Interviewer: What is the target?

Designer: The DNA-binding protein H-NS from Alphaproteobacteria, possibly just one domain of it. The binder is an antibody Fv.

Interviewer: The target sequence is: MNLDKMNKAELLELQKKVGAAVKNYDDRIRAEAQNKLEAMAKEMGFSLADFTGGKKGKATSAAPKYVHPENPGKTWSGRGRQPQWFKDAIDSGKKPEDLAI

The starting heavy and light chains are: VH: QVQLQESGPGLVKPSQTLSLTCTVSGYSISSGHFWNWIRQHPGKGLEWIGYIAKTGSTSYNPSLKSRVTISRDTSKNQFSLKLSSVTAADTAVYYCARLVPPKQYWGQGTLVTVSS VL: DVVMTQSPLSLPVTLGQPASISCRSSQSLLDEDGNQGLEWFQQRPGQSPRLLIYGASNRASGVPDRFSGSGSGTDFTLKISRVEAEDVGVYYCYQGFNKPHTFGQGTKLEIK

Modelled complex:
């Protein structure tokens, strides 16, 4: 295919078709990969969540208790290893109740 | 029980400043960590506008940053949104919210229409 | 910005059948402590959004157990094991780890 012989309208249509094809391919491959990984984990007695995030399978047993003072996405249940951001806040003079949700 | 309620004009003319207030009851905004504004364009999805933190720090969506101010009045237990230089593209339902899990609180939303 | 991509965008489902919604983030939502910054919201027609799932897999209070979340890092799934009429609405994934905070495009669940 010689792109230098195509007019601009033909080039734009080709670009659109290629973009759509790439998007469909990525979506299909991603779904297939997810399904295979879920199936493999299930056969071994796990869910994908057991491998991602480092959790021990008790995610629903420990609700967030503290929140980062400047990042609402960072929370801590008060159980297990103390996050560095919590240590930093305490070292700066804040108290745990200042960070409590 | 915690309630959030948006208030402000439902109609704003182009180039003016959209001004909304969220009144919080049943909970002190001084105790809450992050107080958010979110909007939803007609027939479309949700867009985060920004928040004011318990510390007084603000954070804004870069797409709106030059036009947005979020402030609070702890004596009235309110926080507010100002969006300057509005256009028809700013027509949306505006929500105030506290988005820190495990419990979140949302206002009922208020439609603001930008029209001449 | 962290792009949140939902699939499908439209989900017609027969009553009583399962439904599954995917969300992919352009960056990992896993923090150094193993927590996930991924949340799922439900918005019923004419209502405000409500939290369904936080931390990728934890049901919020009052959410029926037919709703479950799974996934980690960049790929997440919301499942409804048995769709009921009250489940009609739009479902959003959301991340608040990175600024700006971002939502997925939404998935409209309808009874066919």
């Amino acid at each position: 295919m010689n792109l230098d012989k195509m007019n601009k309208a033909e080039l734009l249509e080709l670009q659109k078709k290629v973009g759509a094809a790439v998007k469909n391919y990525d979506d299909r491959i991603r779904a297939e990969a997810q399904n295979k990984l879920e199936a493999m984990a299930k056969e071994m007695g796990f869910s994908l969540a057991d491998f991602t995030g480092g959790k021990k399978g008790k995610a629903t047993s420990a609700a967030p208790k503290y929140v980062h003072p400047e990042n609402p996405g960072k929370t801590w249940s008060g159980r297990g290893r103390q996050p560095q951001w919590f240590k930093d806040a305490i070292d700066s003079g804040k108290k745990p109740e200042d960070l409590a949700i | 029980q915690v309630q959030l309620q948006e208030s402000g004009p439902g109609l704003v003319k182009p180039s003016q400043t959209l001004s909304l207030t969220c009144t919080v009851s049943g909970y002190s905004i001084s105790s809450g960590h992050f107080w958010n504004w979110i909007r939803q364009h007609p027939g479309k999805g949700l867009e985060w506008i920004g928040y004011i933190a318990k510390t007084g720090s603000t954070s804004y969506n870069p797409s709106l940053k030059s036009r947005v101010t979020i402030s609070r009045d702890t004596s009235k237990n309110q926080f507010s949104l100002k969006l300057s230089s509005v256009t028809a593209a700013d027509t949306a339902v505006y929500y105030c919210a506290r988005l820190v899990p495990p419990k979140q609180y949302w206002g009922q939303g208020t439609l603001v229409t930008v029209s001449s | 910005d962290v792009v949140m991509t939902q699939s499908p965008l439209s989900l017609p489902v027969t009553l009583g059948q399962p439904a599954s919604i995917s969300c992919r983030s352009s960056q990992s939502l896993l923090d150094e402590d193993g927590n996930q910054g991924l949340e799922w919201f439900q918005q019923r027609p004419g209502q405000s959004p409500r939290l369904l799932i936080y931390g990728a897999s934890n049901r919020a209070s009052g959410v029926p157990d037919r709703f479950s979340g799974s996934g980690s890092g960049t790929d997440f799934t919301l499942k409804i094991s048995r769709v009921e009429a009250e489940d009609v609405g739009v479902y959003y994934c959301y991340q608040g780890f990175n600024k700006p905070h971002t939502f997925g495009q939404g998935t409209k669940l309808e009874i066919k």

Where is the site?

Designer: Mainly on a target loop from Pro64 to Thr75, and on the target's tail, Asp98 to Ile101. Numbering is sequential along each chain, not an antibody scheme, and residues I give without a chain belong to the target. All structures are models, and the binding effects are computed from them rather than measured.

Interviewer: What happens with heavy-chain tyrosine 51 to histidine plus light-chain phenylalanine 97 to threonine?

Designer: The pair is predicted to be neutral. The pose shifts, and the histidine still rests on Pro72 but lacks the tyrosine's hydrogen bond to the Glu70 backbone. The threonine keeps the backbone bond to Asn71 and trades packing on Gly73 for a hydrogen bond. The starting design remains the current lead.

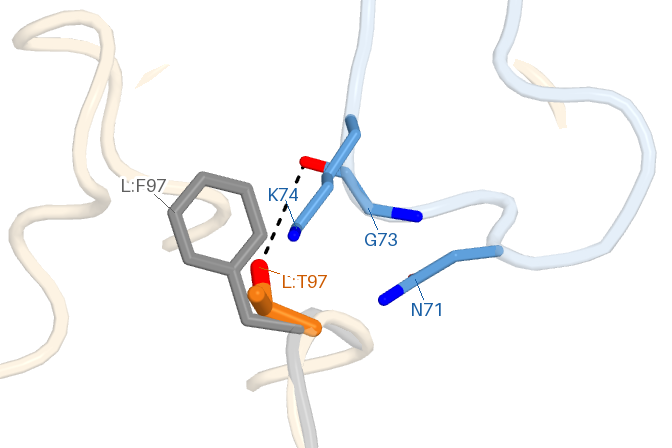
Light-chain phenylalanine 97 to threonine near target Asn71, Gly73 and Lys74, with the old side chain gray, the new one orange and target residues blue. In every panel, a dashed line is a polar contact in that particular model; a bond that most other predictions lack is treated as absent in the text.

Interviewer: And heavy-chain threonine 55 to proline?

Designer: Predicted binding is about the same, so it is not kept. Proline has no hydroxyl to bond with Glu70, but in a shifted pose light-chain Lys99 forms a salt bridge with that glutamate, which may compensate.

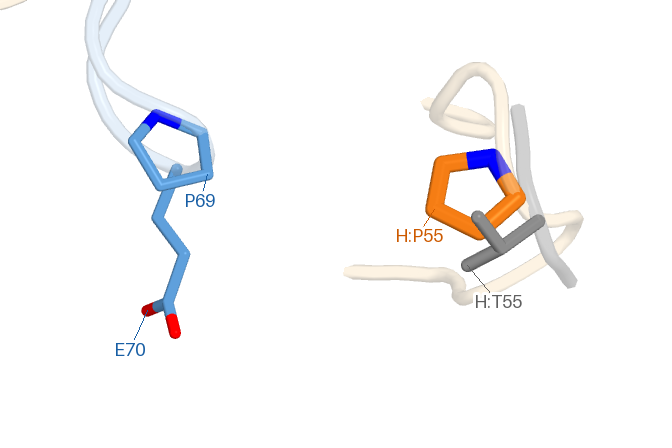
Heavy-chain threonine 55 to proline, with target Pro69 and Glu70.

Interviewer: What about light-chain glycine 34 to serine with light-chain serine 57 to methionine?

Designer: The predicted effect is neutral, and both are left behind. Neither position holds a steady target contact before or after.

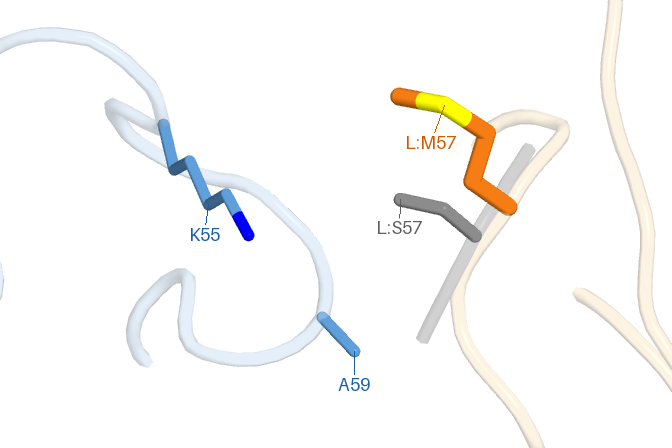
Light-chain serine 57 to methionine, with target Lys55 and Ala59.

Interviewer: Heavy-chain serine 57 to threonine, together with heavy-chain glutamine 104 to asparagine?

Designer: This candidate is predicted to bind much like the current lead, which stays. The pose moves and the serine's hydrogen bond to Glu70 goes, while light-chain Lys99 again pairs with that charge. Position 104 has no steady contact either way.

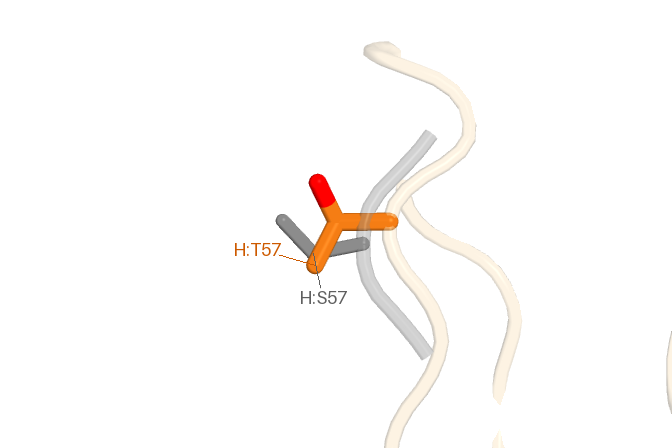
Heavy-chain serine 57 to threonine, with no target residue near enough to draw.

Interviewer: How does heavy-chain phenylalanine 34 to tyrosine fare with light-chain serine 57 to tyrosine?

Designer: They are predicted to be neutral and are not adopted. The heavy-chain ring still packs on Val67, Asn71 and Pro72, and now hydrogen-bonds to the backbone from His68 to Asn71. But the pose shifts, and heavy-chain Tyr51, Thr55 and Ser57 lose their bonds to Glu70, perhaps cancelling the gain. The light-chain tyrosine finds no steady partner.

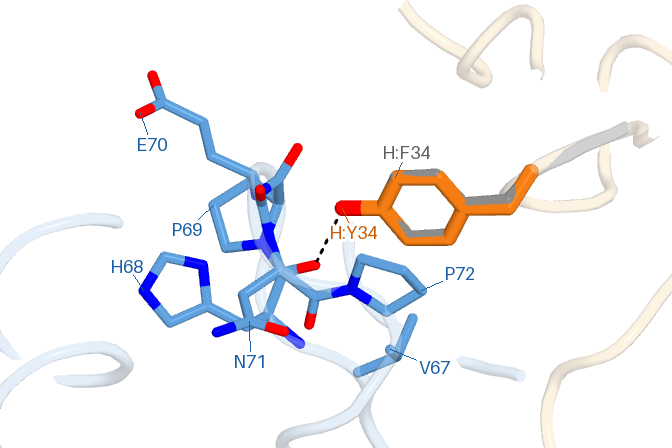
Heavy-chain phenylalanine 34 to tyrosine beside target residues Val67 to Pro72.

Interviewer: Light-chain asparagine 58 to aspartate, plus light-chain phenylalanine 97 to valine?

Designer: Predicted binding hardly changes, so the current lead stands. The aspartate only grazes Ser61. Valine preserves the Asn71 backbone bond and Gly73 packing and adds Lys74, suggesting that an aromatic ring is unnecessary here.

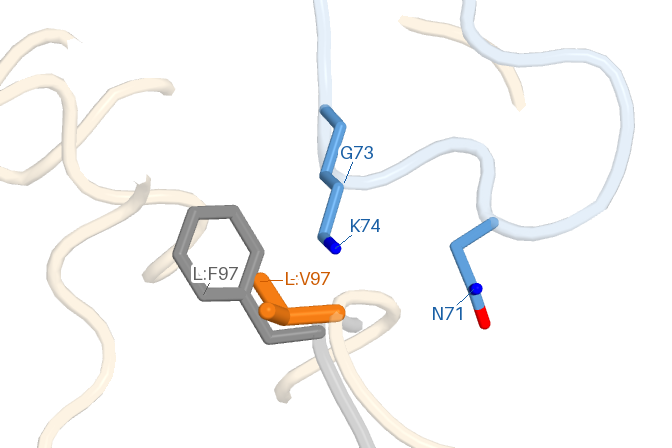
Light-chain phenylalanine 97 to valine, with target Asn71, Gly73 and Lys74.

Interviewer: What does heavy-chain isoleucine 29 to valine do?

Designer: It is predicted to bind more tightly and becomes the current lead. Neither side chain steadily touches the target, but nearby heavy-chain His33 gains a hydrogen bond to the Asp98 backbone. The smaller residue may let the binder loop settle differently, though that is an inference.

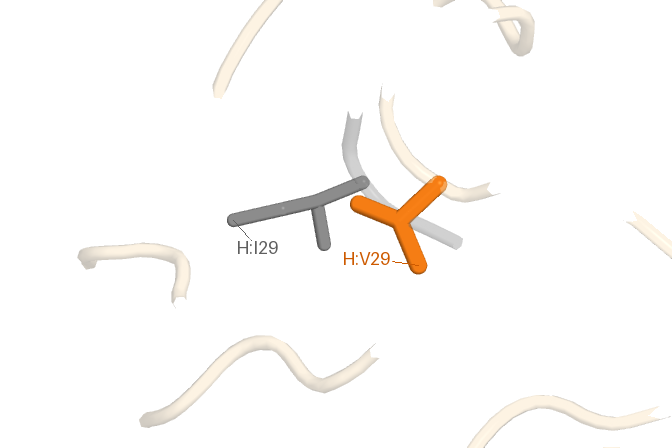
Heavy-chain isoleucine 29 to valine, with no target residue near enough to draw.

Interviewer: And heavy-chain histidine 33 to phenylalanine with light-chain phenylalanine 97 to proline?

Designer: The predicted effect is negative, and both are dropped. No reliable pose emerges, so there are no new contacts to read. Phenylalanine's ring cannot supply the histidine's hydrogen bonds to Asp98 and Ala100, and proline could distort the backbone that meets Asn71. Either might be responsible.

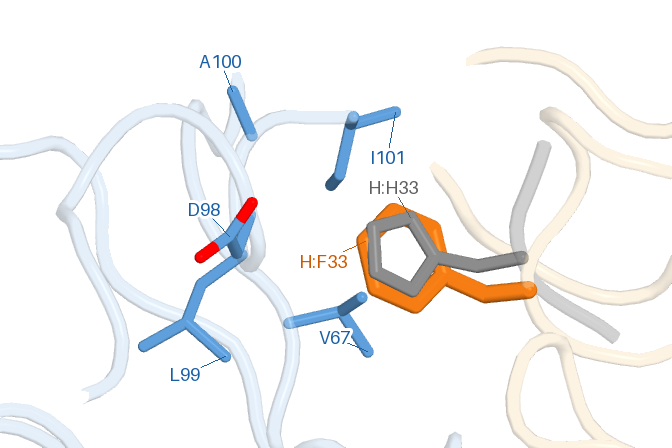
Heavy-chain histidine 33 to phenylalanine, with target Val67 and Asp98 to Ile101.

Interviewer: Heavy-chain serine 59 to threonine?

Designer: It is predicted to be neutral and is not retained. Neither residue makes lasting contact with the target.

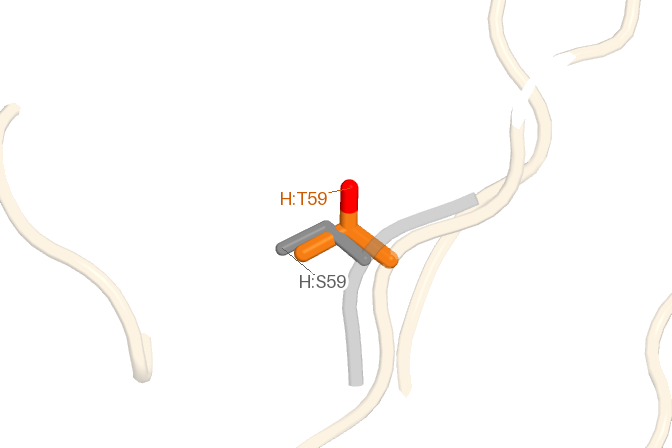
Heavy-chain serine 59 to threonine, with no target residue near enough to draw.

Interviewer: What about heavy-chain phenylalanine 34 to leucine and light-chain phenylalanine 97 to serine?

Designer: Predicted binding is weaker, so the current lead stays. The model cannot place this candidate with confidence. Leucine may fail to cover the surface that the heavy-chain ring spans from Val67 to Pro72, but serine also removes bulk beside Gly73, and the effects cannot be separated.

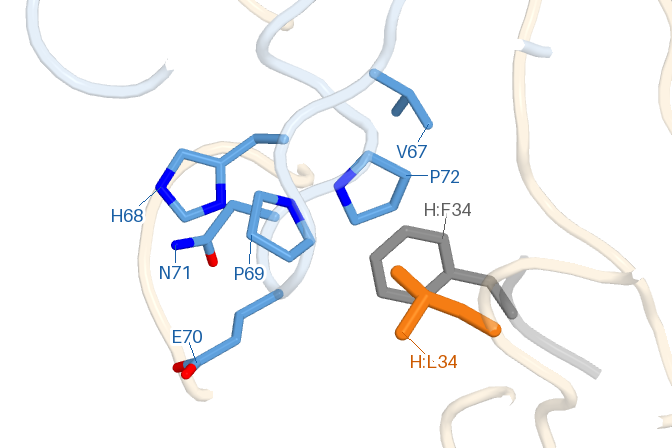
Heavy-chain phenylalanine 34 to leucine beside target residues Val67 to Pro72.

Interviewer: Heavy-chain arginine 98 to asparagine, with light-chain leucine 30 to threonine?

Designer: The pair is predicted to be deleterious and is discarded. The arginine's faint touch on Ile101 disappears, as does the leucine's packing on target Arg30 and Ala31 in a helix. The pose shifts and heavy-chain His33 loses its Asp98 bond. Both replacements are shorter, so lost reach is a plausible cause.

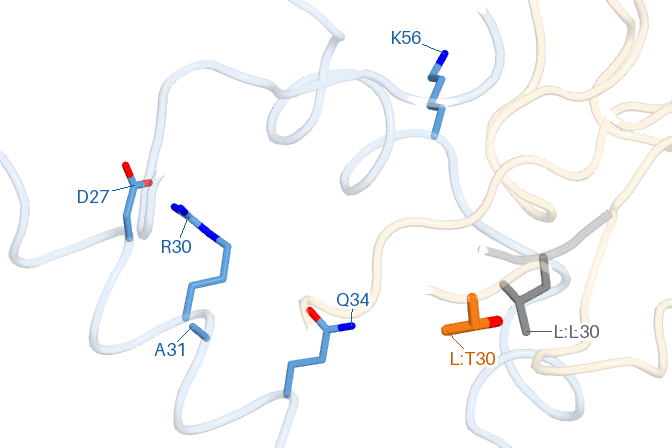
Light-chain leucine 30 to threonine, with target Asp27, Arg30, Ala31 and Gln34.

Interviewer: How about light-chain glycine 96 to leucine plus light-chain phenylalanine 97 to isoleucine?

Designer: This candidate is predicted to bind far more tightly and takes over as the current lead. In the preceding lead the glycine only brushes the target loop, whereas leucine packs on Pro72 and Gly73 and makes a backbone-to-backbone hydrogen bond with Gly73. Isoleucine keeps the Asn71 bond and Gly73 packing and reaches Lys74. The gain comes despite heavy-chain His33 losing its Asp98 bond.

Nonpolar side chains probably suit the exposed face of this proline-glycine turn. Valine at 97 makes similar contacts in a neutral candidate, which hints that the leucine matters, but it is never tested alone.

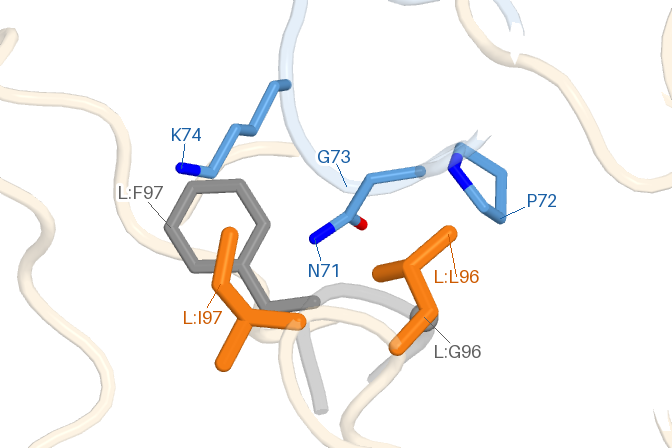
Light-chain glycine 96 to leucine and phenylalanine 97 to isoleucine, with target Asn71 to Lys74.

Interviewer: On that background, what does heavy-chain threonine 55 to proline do?

Designer: The predicted effect is neutral, and threonine stays. Its Glu70 hydrogen bond gives way to glancing contact with Pro69 and Glu70, so that bond seems dispensable.

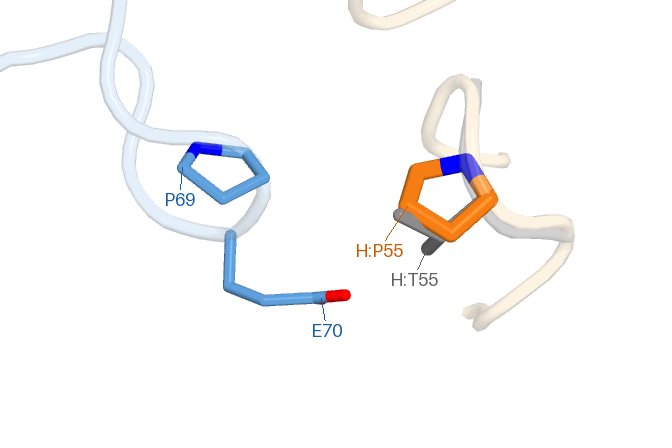
Heavy-chain threonine 55 to proline, with target Pro69 and Glu70.

Interviewer: Heavy-chain phenylalanine 34 to methionine, alongside heavy-chain lysine 54 to arginine?

Designer: Predicted binding is much weaker, and neither is kept. Methionine packs only on Glu70 and Pro72, giving up Val67, Pro69 and Asn71. Arginine bonds to the Glu97 backbone instead of Asp98, which it now packs against. Losing the broad, flat ring is the likelier cause, though the edits come together.

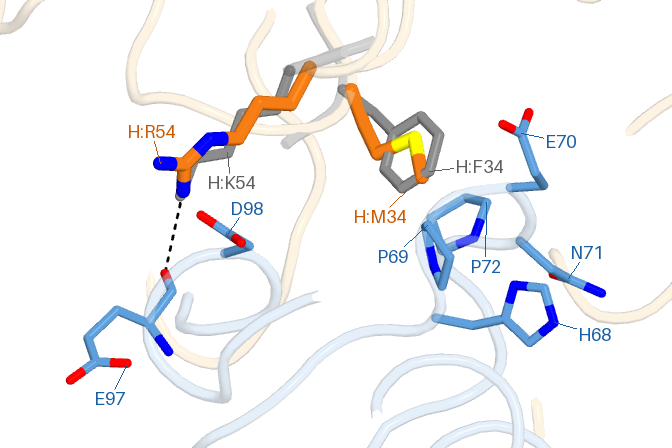
Heavy-chain phenylalanine 34 to methionine and lysine 54 to arginine, with target His68 to Pro72, Glu97 and Asp98.

Interviewer: And heavy-chain histidine 33 to arginine with light-chain glutamate 32 to leucine?

Designer: The predicted effect is strongly negative, so the current lead holds. Arginine keeps the histidine's contacts and adds bonds to the Glu97 and Asp98 backbone, but the pose shifts and heavy-chain Lys54 loses its own Asp98 bond. Leucine cannot form the glutamate's salt bridge with Lys74, and light-chain Ile97 slips off that lysine too. The extra hydrogen bonds apparently do not repay these losses.

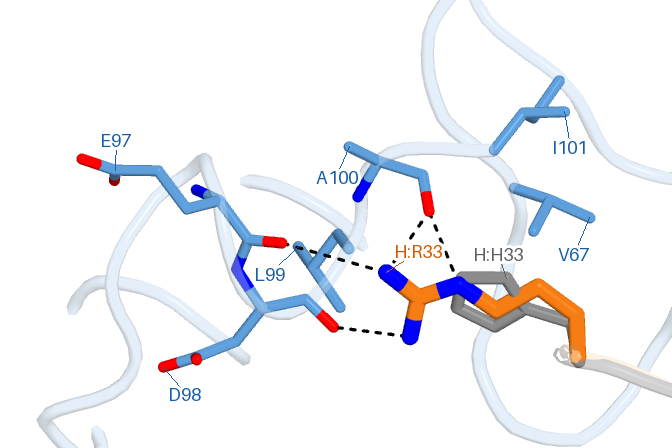
Heavy-chain histidine 33 to arginine, with target Val67 and Glu97 to Ile101.

Interviewer: What about heavy-chain lysine 103 to phenylalanine plus heavy-chain glutamine 104 to alanine?

Designer: The pair is predicted to be beneficial and becomes the current lead. The lysine has no steady contact, whereas phenylalanine packs on Ile101, as heavy-chain Pro102 now does too. Heavy-chain His33 regains its Asp98 bond, and light-chain Asn35 packs on Lys74. A hydrophobic ring plausibly suits the isoleucine, though the alanine, which has no steady contact, could help indirectly.

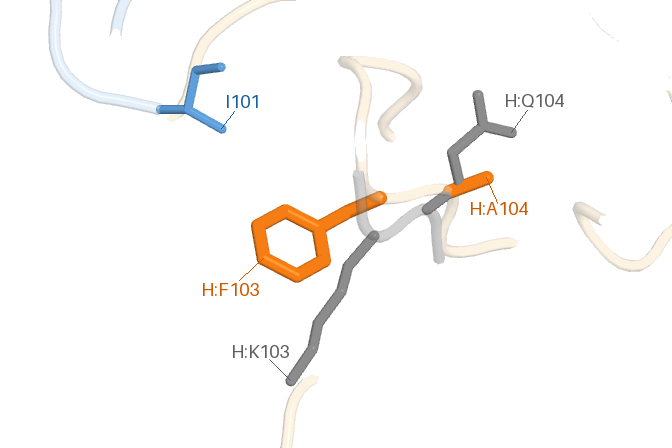
Heavy-chain lysine 103 to phenylalanine and glutamine 104 to alanine, with target Ile101.

Interviewer: With those in place, heavy-chain threonine 55 to proline?

Designer: Predicted binding is essentially unchanged, and the edit is not taken. Proline again swaps the Glu70 bond for light contact with Pro69 and Glu70, while heavy-chain Pro102 loses its packing on Ile101.

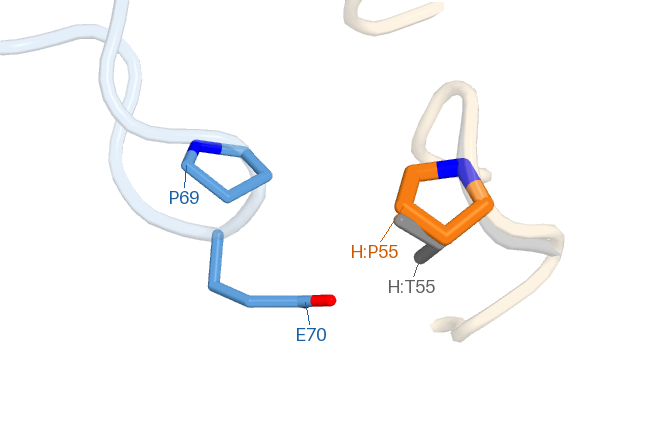
Heavy-chain threonine 55 to proline, with target Pro69 and Glu70.

Interviewer: Which design is best overall?

Designer: The one carrying heavy-chain Val29, Phe103 and Ala104 with light-chain Leu96 and Ile97. It is predicted to bind far more tightly than the start, with a confidently modelled interface. Its sequences are: VH: QVQLQESGPGLVKPSQTLSLTCTVSGYSVSSGHFWNWIRQHPGKGLEWIGYIAKTGSTSYNPSLKSRVTISRDTSKNQFSLKLSSVTAADTAVYYCARLVPPFAYWGQGTLVTVSS VL: DVVMTQSPLSLPVTLGQPASISCRSSQSLLDEDGNQGLEWFQQRPGQSPRLLIYGASNRASGVPDRFSGSGSGTDFTLKISRVEAEDVGVYYCYQLINKPHTFGQGTKLEIK

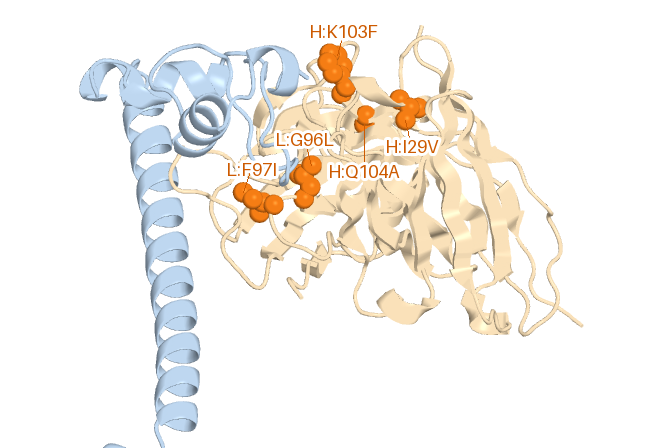
The final complex, with the target pale blue, the binder pale orange and side chains that differ from the start as orange spheres.

Interviewer: So what does this target want from a binder?

Designer: The predictions favor nonpolar cover on the target loop: an aromatic ring at heavy-chain 34 against Val67 to Pro72, and aliphatic side chains at light-chain 96 and 97 over Pro72 to Lys74, with their backbone hydrogen bonds intact. At the tail, they favor heavy-chain His33 and Lys54 bonding to the backbone, supported by valine at 29, and hydrophobic heavy-chain Val100, Pro102 and Phe103 around Ile101. Lys74 appears to want an acidic partner, which is light-chain Asp31 in the final model. Individual hydrogen bonds to Glu70 look negotiable.

They argue against losing the ring at heavy-chain 34, replacing heavy-chain His33, removing acidic charge near Lys74, or shortening heavy-chain Arg98 and light-chain Leu30. Each of those warnings comes from paired edits, so the blame on any single position is uncertain.